# Editing a nanobody against the FAD assembly factor SdhE

The site on SdhE, an FAD assembly factor from Pseudomonadota, poses a mixed chemical problem. Hydrophobic side chains lie among charged and polar groups on its helices and loops, so a binder must cover nonpolar surface without stranding hydrogen-bond donors and acceptors away from water. All structures and binding outcomes here are computed rather than measured.

Target sequence: MTEIQFKRARWRSRRGMRELDVLLNRFIDTHYKDLSAVTRNAFDALLKESDIDLYAWLTGRTAPSNAEFRLLVALIRGCSN

Starting nanobody: QVKLQESGGGLVQPGESLTLSCAVSVRVSYIETLGWYRQAPGKQREMVASIGLLGNIKYLDSVKGRFTVSRDNTKNTVKLQMNSLKPEDTAIYYCNARNRFFKNGGNYWGQGTQVTVSS

Backbone model:
Amino acid sequence: MTEIQFKRARWRSRRGMRELDVLLNRFIDTHYKDLSAVTRNAFDALLKESDIDLYAWLTGRTAPSNAEFRLLVALIRGCSN
Amino acid sequence: QVKLQESGGGLVQPGESLTLSCAVSVRVSYIETLGWYRQAPGKQREMVASIGLLGNIKYLDSVKGRFTVSRDNTKNTVKLQMNSLKPEDTAIYYCNARNRFFKNGGNYWGQGTQVTVSS
Repeated sequence: MTEIQFKRARWRSRRGMRELDVLLNRFIDTHYKDLSAVTRNAFDALLKESDIDLYAWLTGRTAPSNAEFRLLVALIRGCSN
Repeated sequence: QVKLQESGGGLVQPGESLTLSCAVSVRVSYIETLGWYRQAPGKQREMVASIGLLGNIKYLDSVKGRFTVSRDNTKNTVKLQMNSLKPEDTAIYYCNARNRFFKNGGNYWGQGTQVTVSS
């Protein structure tokens, strides 16, 4: 079922914004299958947030108020180089 | 596999300073918590300082105001500045990395570096 989760996350990560898509797809292709279950669930929840919020968070313009999302955004940004 | 290598230990007089450095084999941006522990002969290993991914810092009460932990994401190092050293600071100091983001995450330890404060 991890493979189904991976394919679903990959599909949901295509947001139609080039910079956002690059960040999310790179993280998913590189790390999603190696995440702990808790971190995978947090990532799946993050993908339910708006494109505007995700863009602002992942480019560093703002930070999420949710503490779990703040850690996850820091991880994604750190992996993207 | 995270490899950690400490340096900067040595013998000093009371009141002097040392800077410990820890080289980390992976990007420190992947590490949830980096820190320093110490173990004196006959005592349990104790946390001295920690620094989290979001910049949150904790210190052992007995070293607050004397020790400063810092992280350099560019050089992939963690440093411990130790000022006003006391004989009770004598111990082997270990660099530590903890990670909960990934499967099989755990604690990784360096080999340690000896700090001796003479009387």

Numbering is sequential along each chain and follows no antibody scheme. In the starting model, the binder's CDR1 (Arg27, Ser29, Tyr30) meets target His31, Gly78, Cys79 and Asn81. CDR2 (Leu53, Leu54) rests on target Arg70, Leu71 and Ala74. CDR3 (Arg100 to Lys103) follows the target from His31 to Thr39 and also reaches Leu75. Each candidate is made from, and compared with, the best design so far, called the reference.

## Arg27Tyr + Phe102Asn

With Arg27Tyr + Phe102Asn, predicted binding is weaker, and the starting design remains the reference. Arg27 lies against target Asn81, while Phe102 covers target His31, Asp34 and Leu35. The candidate cannot be placed reliably on the target. A small amide may be a poor substitute for the phenyl ring, but the two edits are not separated.

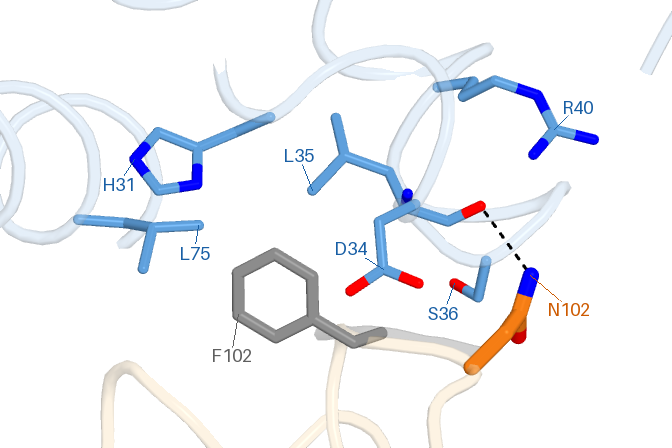
Phe102Asn near target His31, Asp34 and Leu35, with the old side chain gray, the new one orange and target residues blue. Dashes in these pictures mark polar contacts in a single prediction; only those that persist from model to model count as bonds in the text.

## Asn56Asp

Asn56Asp gives stronger predicted binding and becomes the reference. Neither residue at this CDR2 position makes a persistent contact with the target, so contacts do not explain the gain. The added negative charge might act at a distance or influence the loop's shape.

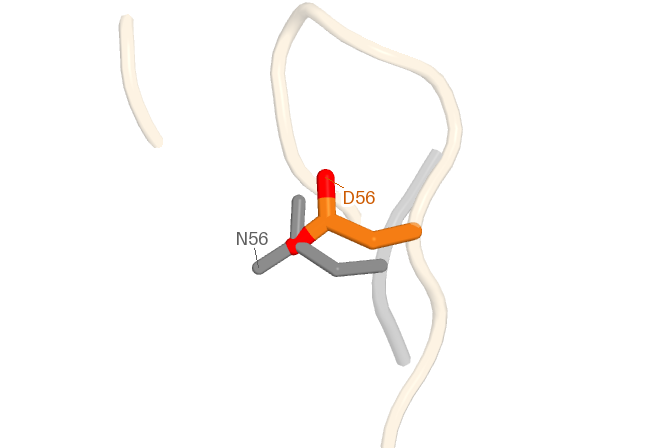
Asn56Asp, with no target residue close enough to be drawn.

## Tyr30Asn + Leu53Met + Phe102Leu

Predicted binding is far weaker for Tyr30Asn + Leu53Met + Phe102Leu. In the reference, Tyr30 touches target Cys79, Leu53 sits on target Ala74 and Leu75, and Phe102 reaches Leu75 as well as its earlier partners. The candidate has no dependable binding mode. Removing two rings while making position 53 more flexible plausibly erodes the hydrophobic fit.

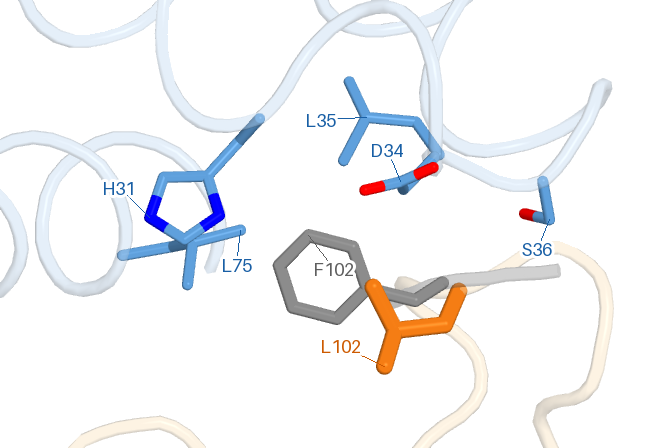
Phe102Leu beside target His31, Asp34, Leu35 and Leu75.

## Ser29Asp + Leu53Val

Ser29Asp + Leu53Val makes predicted binding much weaker. Ser29 hydrogen-bonds to the backbone of target Gly78, and aspartate would have no side-chain donor to offer a carbonyl there. Valine has less reach than leucine toward target Ala74 and Leu75. Either could explain why the model finds no settled complex.

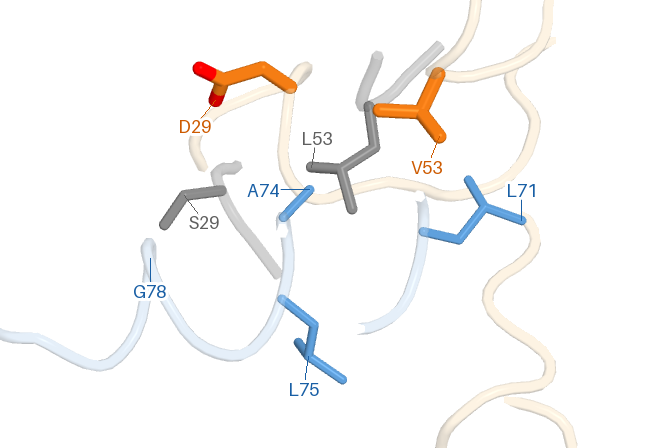
Leu53Val and Ser29Asp with target Leu71, Ala74, Leu75 and Gly78.

## Phe101Tyr

Phe101Tyr alone leaves predicted binding far weaker. The backbone of Phe101 hydrogen-bonds to target Ser36 and Thr39, and its ring lies on target Leu75. With tyrosine, the binder's placement becomes uncertain. Since only a hydroxyl is added, this hydrophobic spot probably accommodates a polar ring tip poorly.

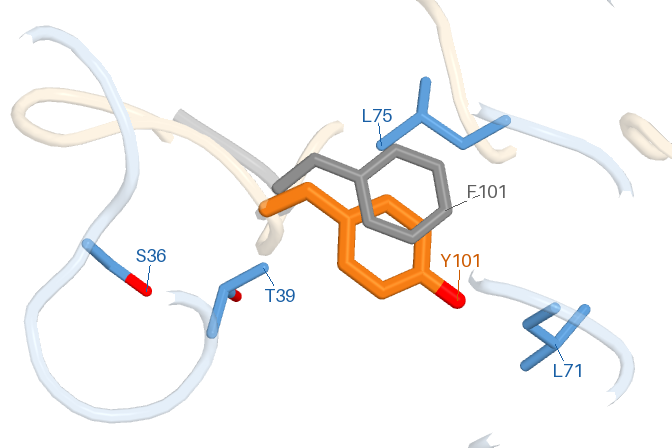
Phe101Tyr among target Ser36, Thr39, Leu71 and Leu75.

## Ser29Asp + Phe101Asn + Phe102Leu

For Ser29Asp + Phe101Asn + Phe102Leu, predicted binding is much weaker. The edits remove the hydroxyl near target Gly78 and both CDR3 rings that meet target Leu75. No reliable complex emerges, and the loss cannot be apportioned among them.

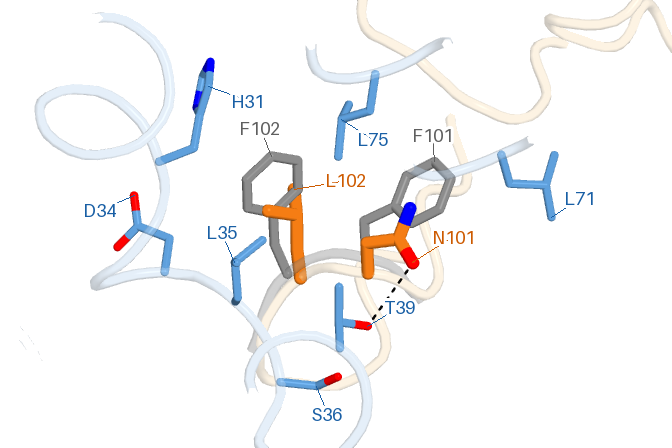
Phe101Asn and Phe102Leu with target His31, Leu35, Ser36, Thr39 and Leu75.

## Tyr30His + Phe102Leu

Tyr30His + Phe102Leu yields far weaker predicted binding. Histidine puts a more polar ring where Tyr30 meets target Cys79, and leucine lacks the flat face that Phe102 presents around target His31 and Leu35. The candidate's position is unresolved, and either edit may be responsible.

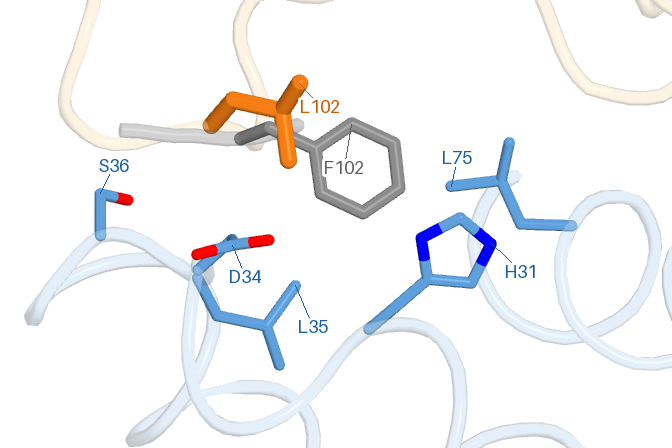
Phe102Leu near target His31, Asp34, Leu35 and Ser36.

## Arg27Thr + Leu53Ile + Arg100Tyr

Predicted binding is stronger with Arg27Thr + Leu53Ile + Arg100Tyr, and all three edits are carried forward. Thr27 gives up the hydrogen bond that arginine makes in the reference to the backbone of target Asn81. Ile53 touches target Ala74 but not Leu75, while the binder's Tyr30 gains contact with target Gly78. Tyr100 keeps the bond to target Ser36, which uses the binder's main chain and so need not depend on arginine. These shifts do not clearly account for the gain.

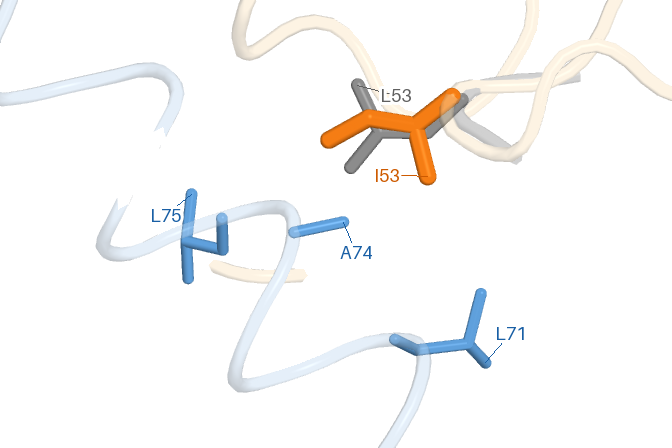
Leu53Ile beside target Leu71, Ala74 and Leu75.

## Tyr30Leu + Leu54Thr

Tyr30Leu + Leu54Thr leads to stronger predicted binding and becomes the reference. Leu30 retains tyrosine's contacts with target Gly78 and Cys79 and adds Leu75. Thr54 stays on target Leu71 but leaves Arg70, and the binder's Phe101 now reaches Leu71 too. The pair may let the binder settle more closely on the target's leucines, although neither edit is tested alone.

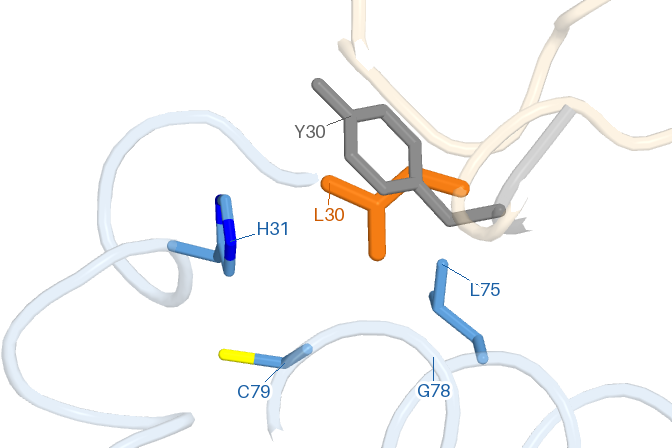
Tyr30Leu with target His31, Leu75, Gly78 and Cys79.

## Ser29Thr + Leu30Phe + Phe102Ser

With Ser29Thr + Leu30Phe + Phe102Ser, predicted binding is far weaker. Threonine keeps a hydroxyl but adds bulk near target Gly78, and phenylalanine enlarges the residue facing target Leu75 and Cys79. Serine could cover little of the His31 and Leu35 surface that Phe102 occupies. The model cannot place this candidate with confidence, so these explanations remain inferences.

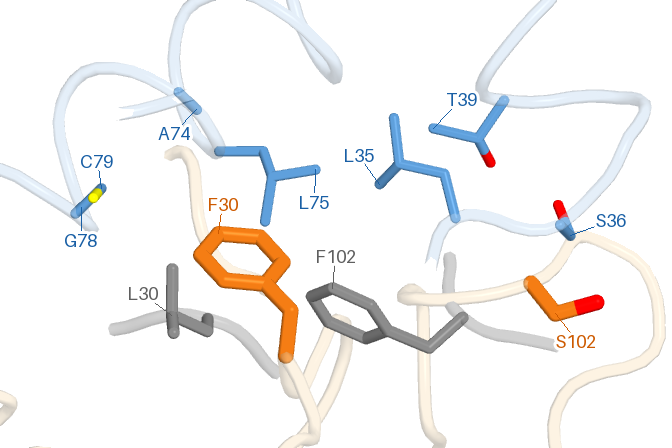
Leu30Phe and Phe102Ser, laid onto the earlier design's pose, with target Leu35, Ser36, Leu75, Gly78 and Cys79.

## Phe102Trp

On its own, Phe102Trp makes predicted binding much weaker. Phe102 lies across target His31, Asp34 and Leu35, whereas the tryptophan candidate has no well-defined placement. Aromatic character is therefore not enough in this reference. The larger ring may need adjustments that depend on the rest of the binder.

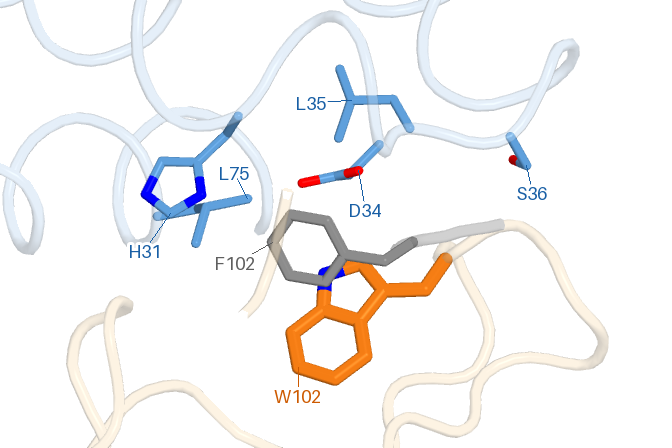
Phe102Trp near target His31, Asp34, Leu35 and Leu75.

## Ile53Tyr + Lys103Tyr

Ile53Tyr + Lys103Tyr results in far weaker predicted binding. In this reference, Ile53 contacts target Ala74 and Leu75. Lys103 hydrogen-bonds to the backbone of target Lys33, pairs main chains with Asp34 and lies against that acidic residue. The candidate lacks a credible binding mode, perhaps through crowding at 53 or loss of the flexible, positive side chain at 103.

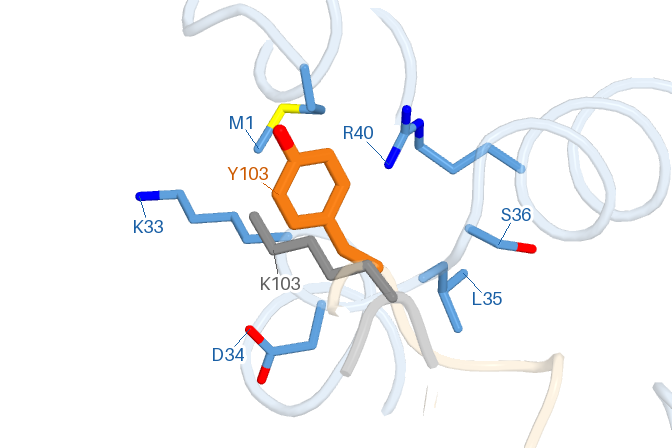
Lys103Tyr near target Lys33, Asp34, Leu35 and Ser36.

## Leu30Ala + Tyr100Pro + Phe102Leu

Predicted binding is much weaker after Leu30Ala + Tyr100Pro + Phe102Leu. Alanine withdraws most of the side chain covering target Leu75, Gly78 and Cys79, and leucine replaces the ring near target His31. Proline constrains the main chain and removes its NH just where the binder bonds to target Ser36. Any of these could leave the complex undetermined, as it is here.

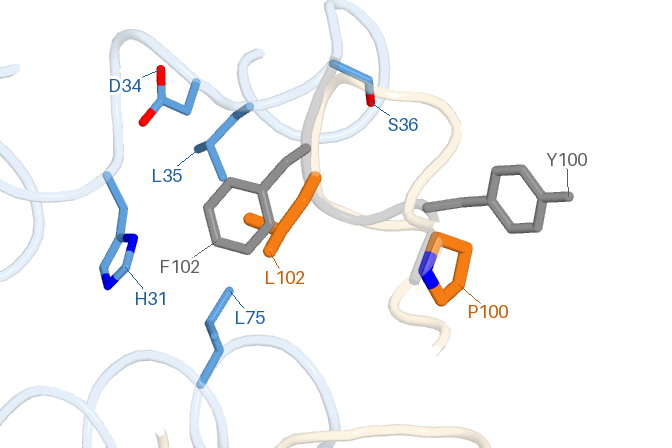
Phe102Leu and Tyr100Pro with target His31, Asp34, Leu35 and Ser36.

## Ser29Lys + Leu30Ala + Ile53Asp

Ser29Lys + Leu30Ala + Ile53Asp shows far weaker predicted binding. All three positions face the target helix carrying Ala74, Leu75 and Gly78. Introducing two charges while shrinking Leu30 probably suits this uncharged surface badly, and no trustworthy placement is found.

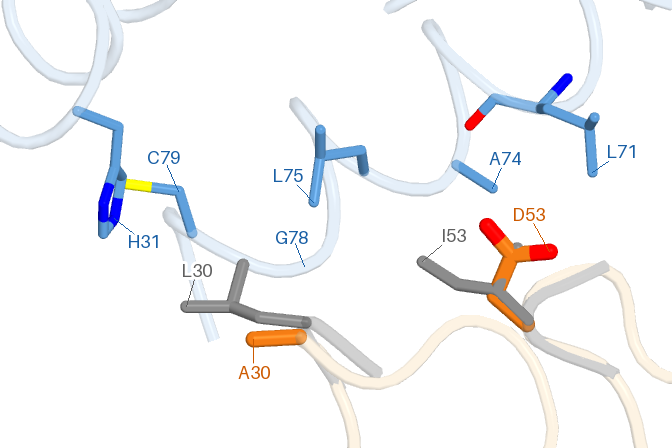
Leu30Ala and Ile53Asp, laid onto the earlier design's pose, with target Ala74, Leu75, Gly78 and Cys79.

## Thr27Arg + Tyr100Asn

Thr27Arg + Tyr100Asn gives stronger predicted binding, and this candidate becomes the reference. Where threonine has no lasting contact, the restored Arg27 hydrogen-bonds to the backbone of target Gly78, Cys79 and Asn81. Its long, donor-rich side chain suits the carbonyls typically exposed at a helix end. Asn100 preserves the main-chain bond to target Ser36. The arginine bonds offer a plausible explanation, but the asparagine may also contribute.

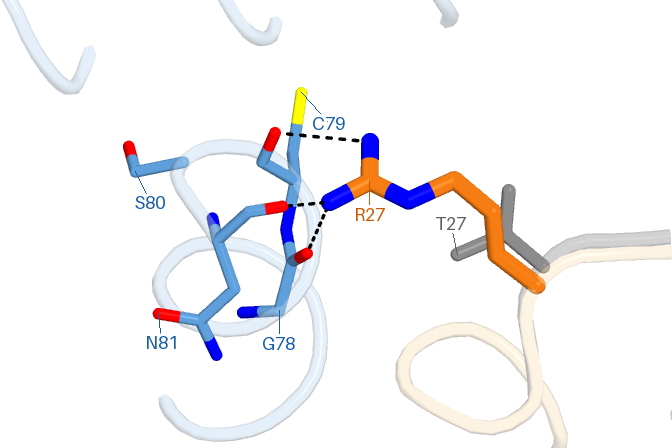
Thr27Arg with target Gly78, Cys79, Ser80 and Asn81.

## Ile53Leu + Asn100Gly

With Ile53Leu + Asn100Gly, predicted binding is far weaker. Yet Leu53 still touches target Ala74 and Leu75, and Gly100 still bonds to target Ser36. The binder's Leu30 loses contact with target Gly78, a small change for so large an effect. Glycine may loosen CDR3, but the contacts leave the cause open.

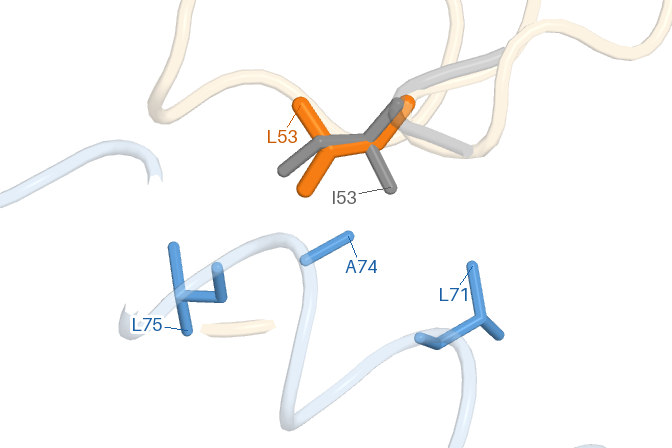
Ile53Leu near target Leu71, Ala74 and Leu75.

## Ser29Ala + Phe102Trp + Asn104Asp

Predicted binding is essentially unchanged by Ser29Ala + Phe102Trp + Asn104Asp, so the reference stays. Ala29 loses serine's hydrogen bond and contact with target Gly78, and the binder's Lys103 loses its bond to target Lys33. Trp102 covers target His31, Asp34 and Leu35 and adds Leu75, which may compensate. Position 104 in CDR3 makes no consistent contact either way. Tryptophan can thus fit at 102, although which sequence difference permits this is unclear.

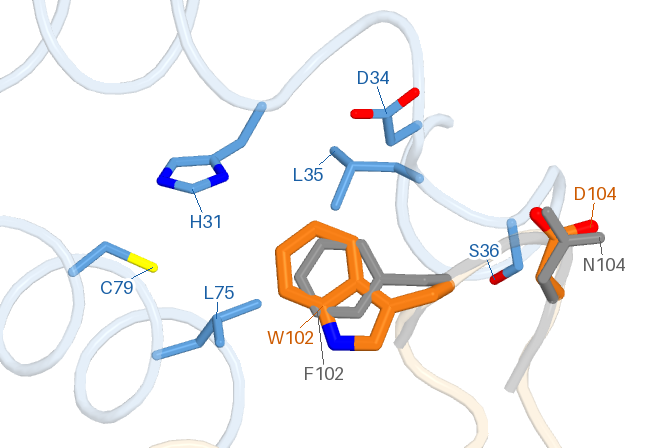
Phe102Trp and Asn104Asp with target His31, Asp34, Leu35, Leu75 and Cys79.

## Phe102Gln + Lys103Leu

Phe102Gln + Lys103Leu leaves predicted binding much weaker. Gln102 only grazes target His31, Asp34, Leu35 and Ser36. Leu103 keeps the main-chain bond to target Asp34 but loses the bond to Lys33 and leans on Ser36. Elsewhere, the binder's Leu30, Thr54 and Asn100 lose their links to target Leu75, Leu71 and Ser36, respectively. New contacts from binder Arg27, Glu32 and Phe101 to target Asn81, Leu71 and Thr39 evidently do not compensate. The CDR3 pair seems to help seat the whole interface.

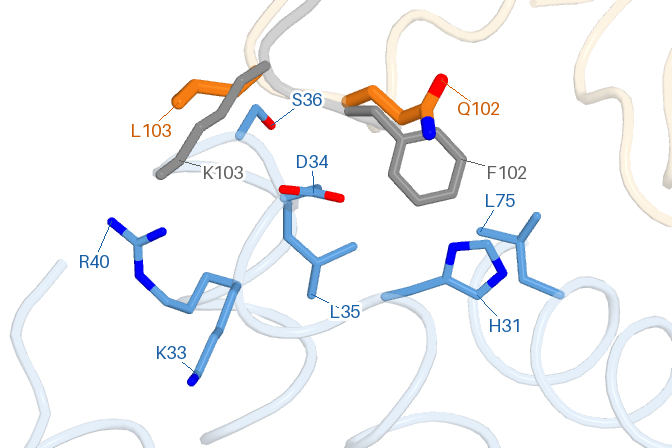
Lys103Leu and Phe102Gln with target His31, Lys33, Asp34, Leu35 and Ser36.

## Arg27Glu + Phe101Tyr

For Arg27Glu + Phe101Tyr, predicted binding is far weaker. Glutamate cannot donate arginine's hydrogen bonds to target Gly78, Cys79 and Asn81, and it makes no stable contact. Tyr101 keeps its bonds to target Ser36 and its contact with Leu75, but it leaves Leu71 and merely touches Thr39 instead of bonding to it. Both edits may cost something, and the tyrosine is already unfavorable alone in an earlier reference.

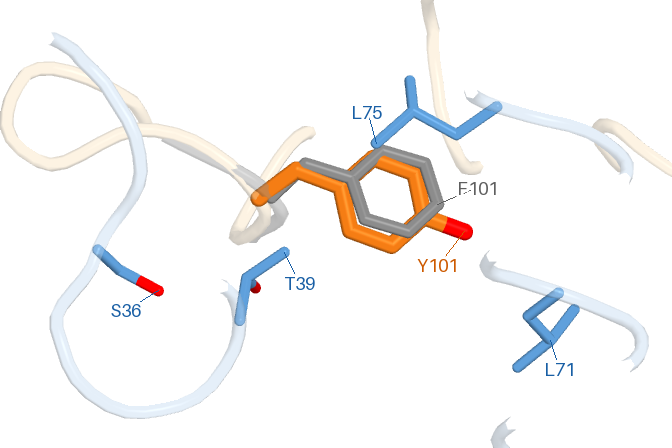
Phe101Tyr with target Ser36, Thr39, Leu71 and Leu75.

## The resulting design

The best design is the reference established by Thr27Arg + Tyr100Asn. It differs from the start by Tyr30Leu + Leu53Ile + Leu54Thr + Asn56Asp + Arg100Asn. Its predicted binding is far stronger, and its interface is modelled with confidence.

Final nanobody: QVKLQESGGGLVQPGESLTLSCAVSVRVSLIETLGWYRQAPGKQREMVASIGITGDIKYLDSVKGRFTVSRDNTKNTVKLQMNSLKPEDTAIYYCNARNNFFKNGGNYWGQGTQVTVSS

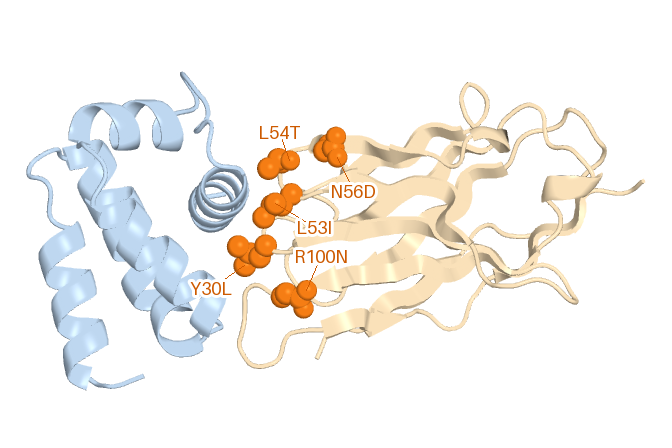
The whole final complex, with the target pale blue, the binder pale orange and side chains that differ from the start as orange spheres.

## What SdhE wants from a binder

The predictions favor a hydrophobic center bordered by hydrogen bonds to the target backbone. In CDR3, plain phenyl rings do best: Phe101 on target Leu71 and Leu75, and Phe102 on target His31, Asp34 and Leu35. Lys103 suits the edge at target Lys33 and Asp34. Position 100 bonds to target Ser36 through its main chain and accepts arginine, tyrosine or asparagine.

Along the target's last helix, the predictions favor medium aliphatic side chains, Leu30 and Ile53, with Thr54 beside target Arg70 and Leu71. Hydrogen-bond donors, the small Ser29 and the long Arg27, suit the helix end, though neither is indispensable. Asp56 improves predicted binding without direct contact.

The clearest edit to avoid is tyrosine at 101, and tryptophan at 102 is tolerated only in one combination. With less certainty, because these edits come in groups, the predictions also disfavor nonaromatic residues at 102, glycine or proline at 100, charge at 29 or 53, glutamate at 27, small or polar residues at 30, and replacing Lys103.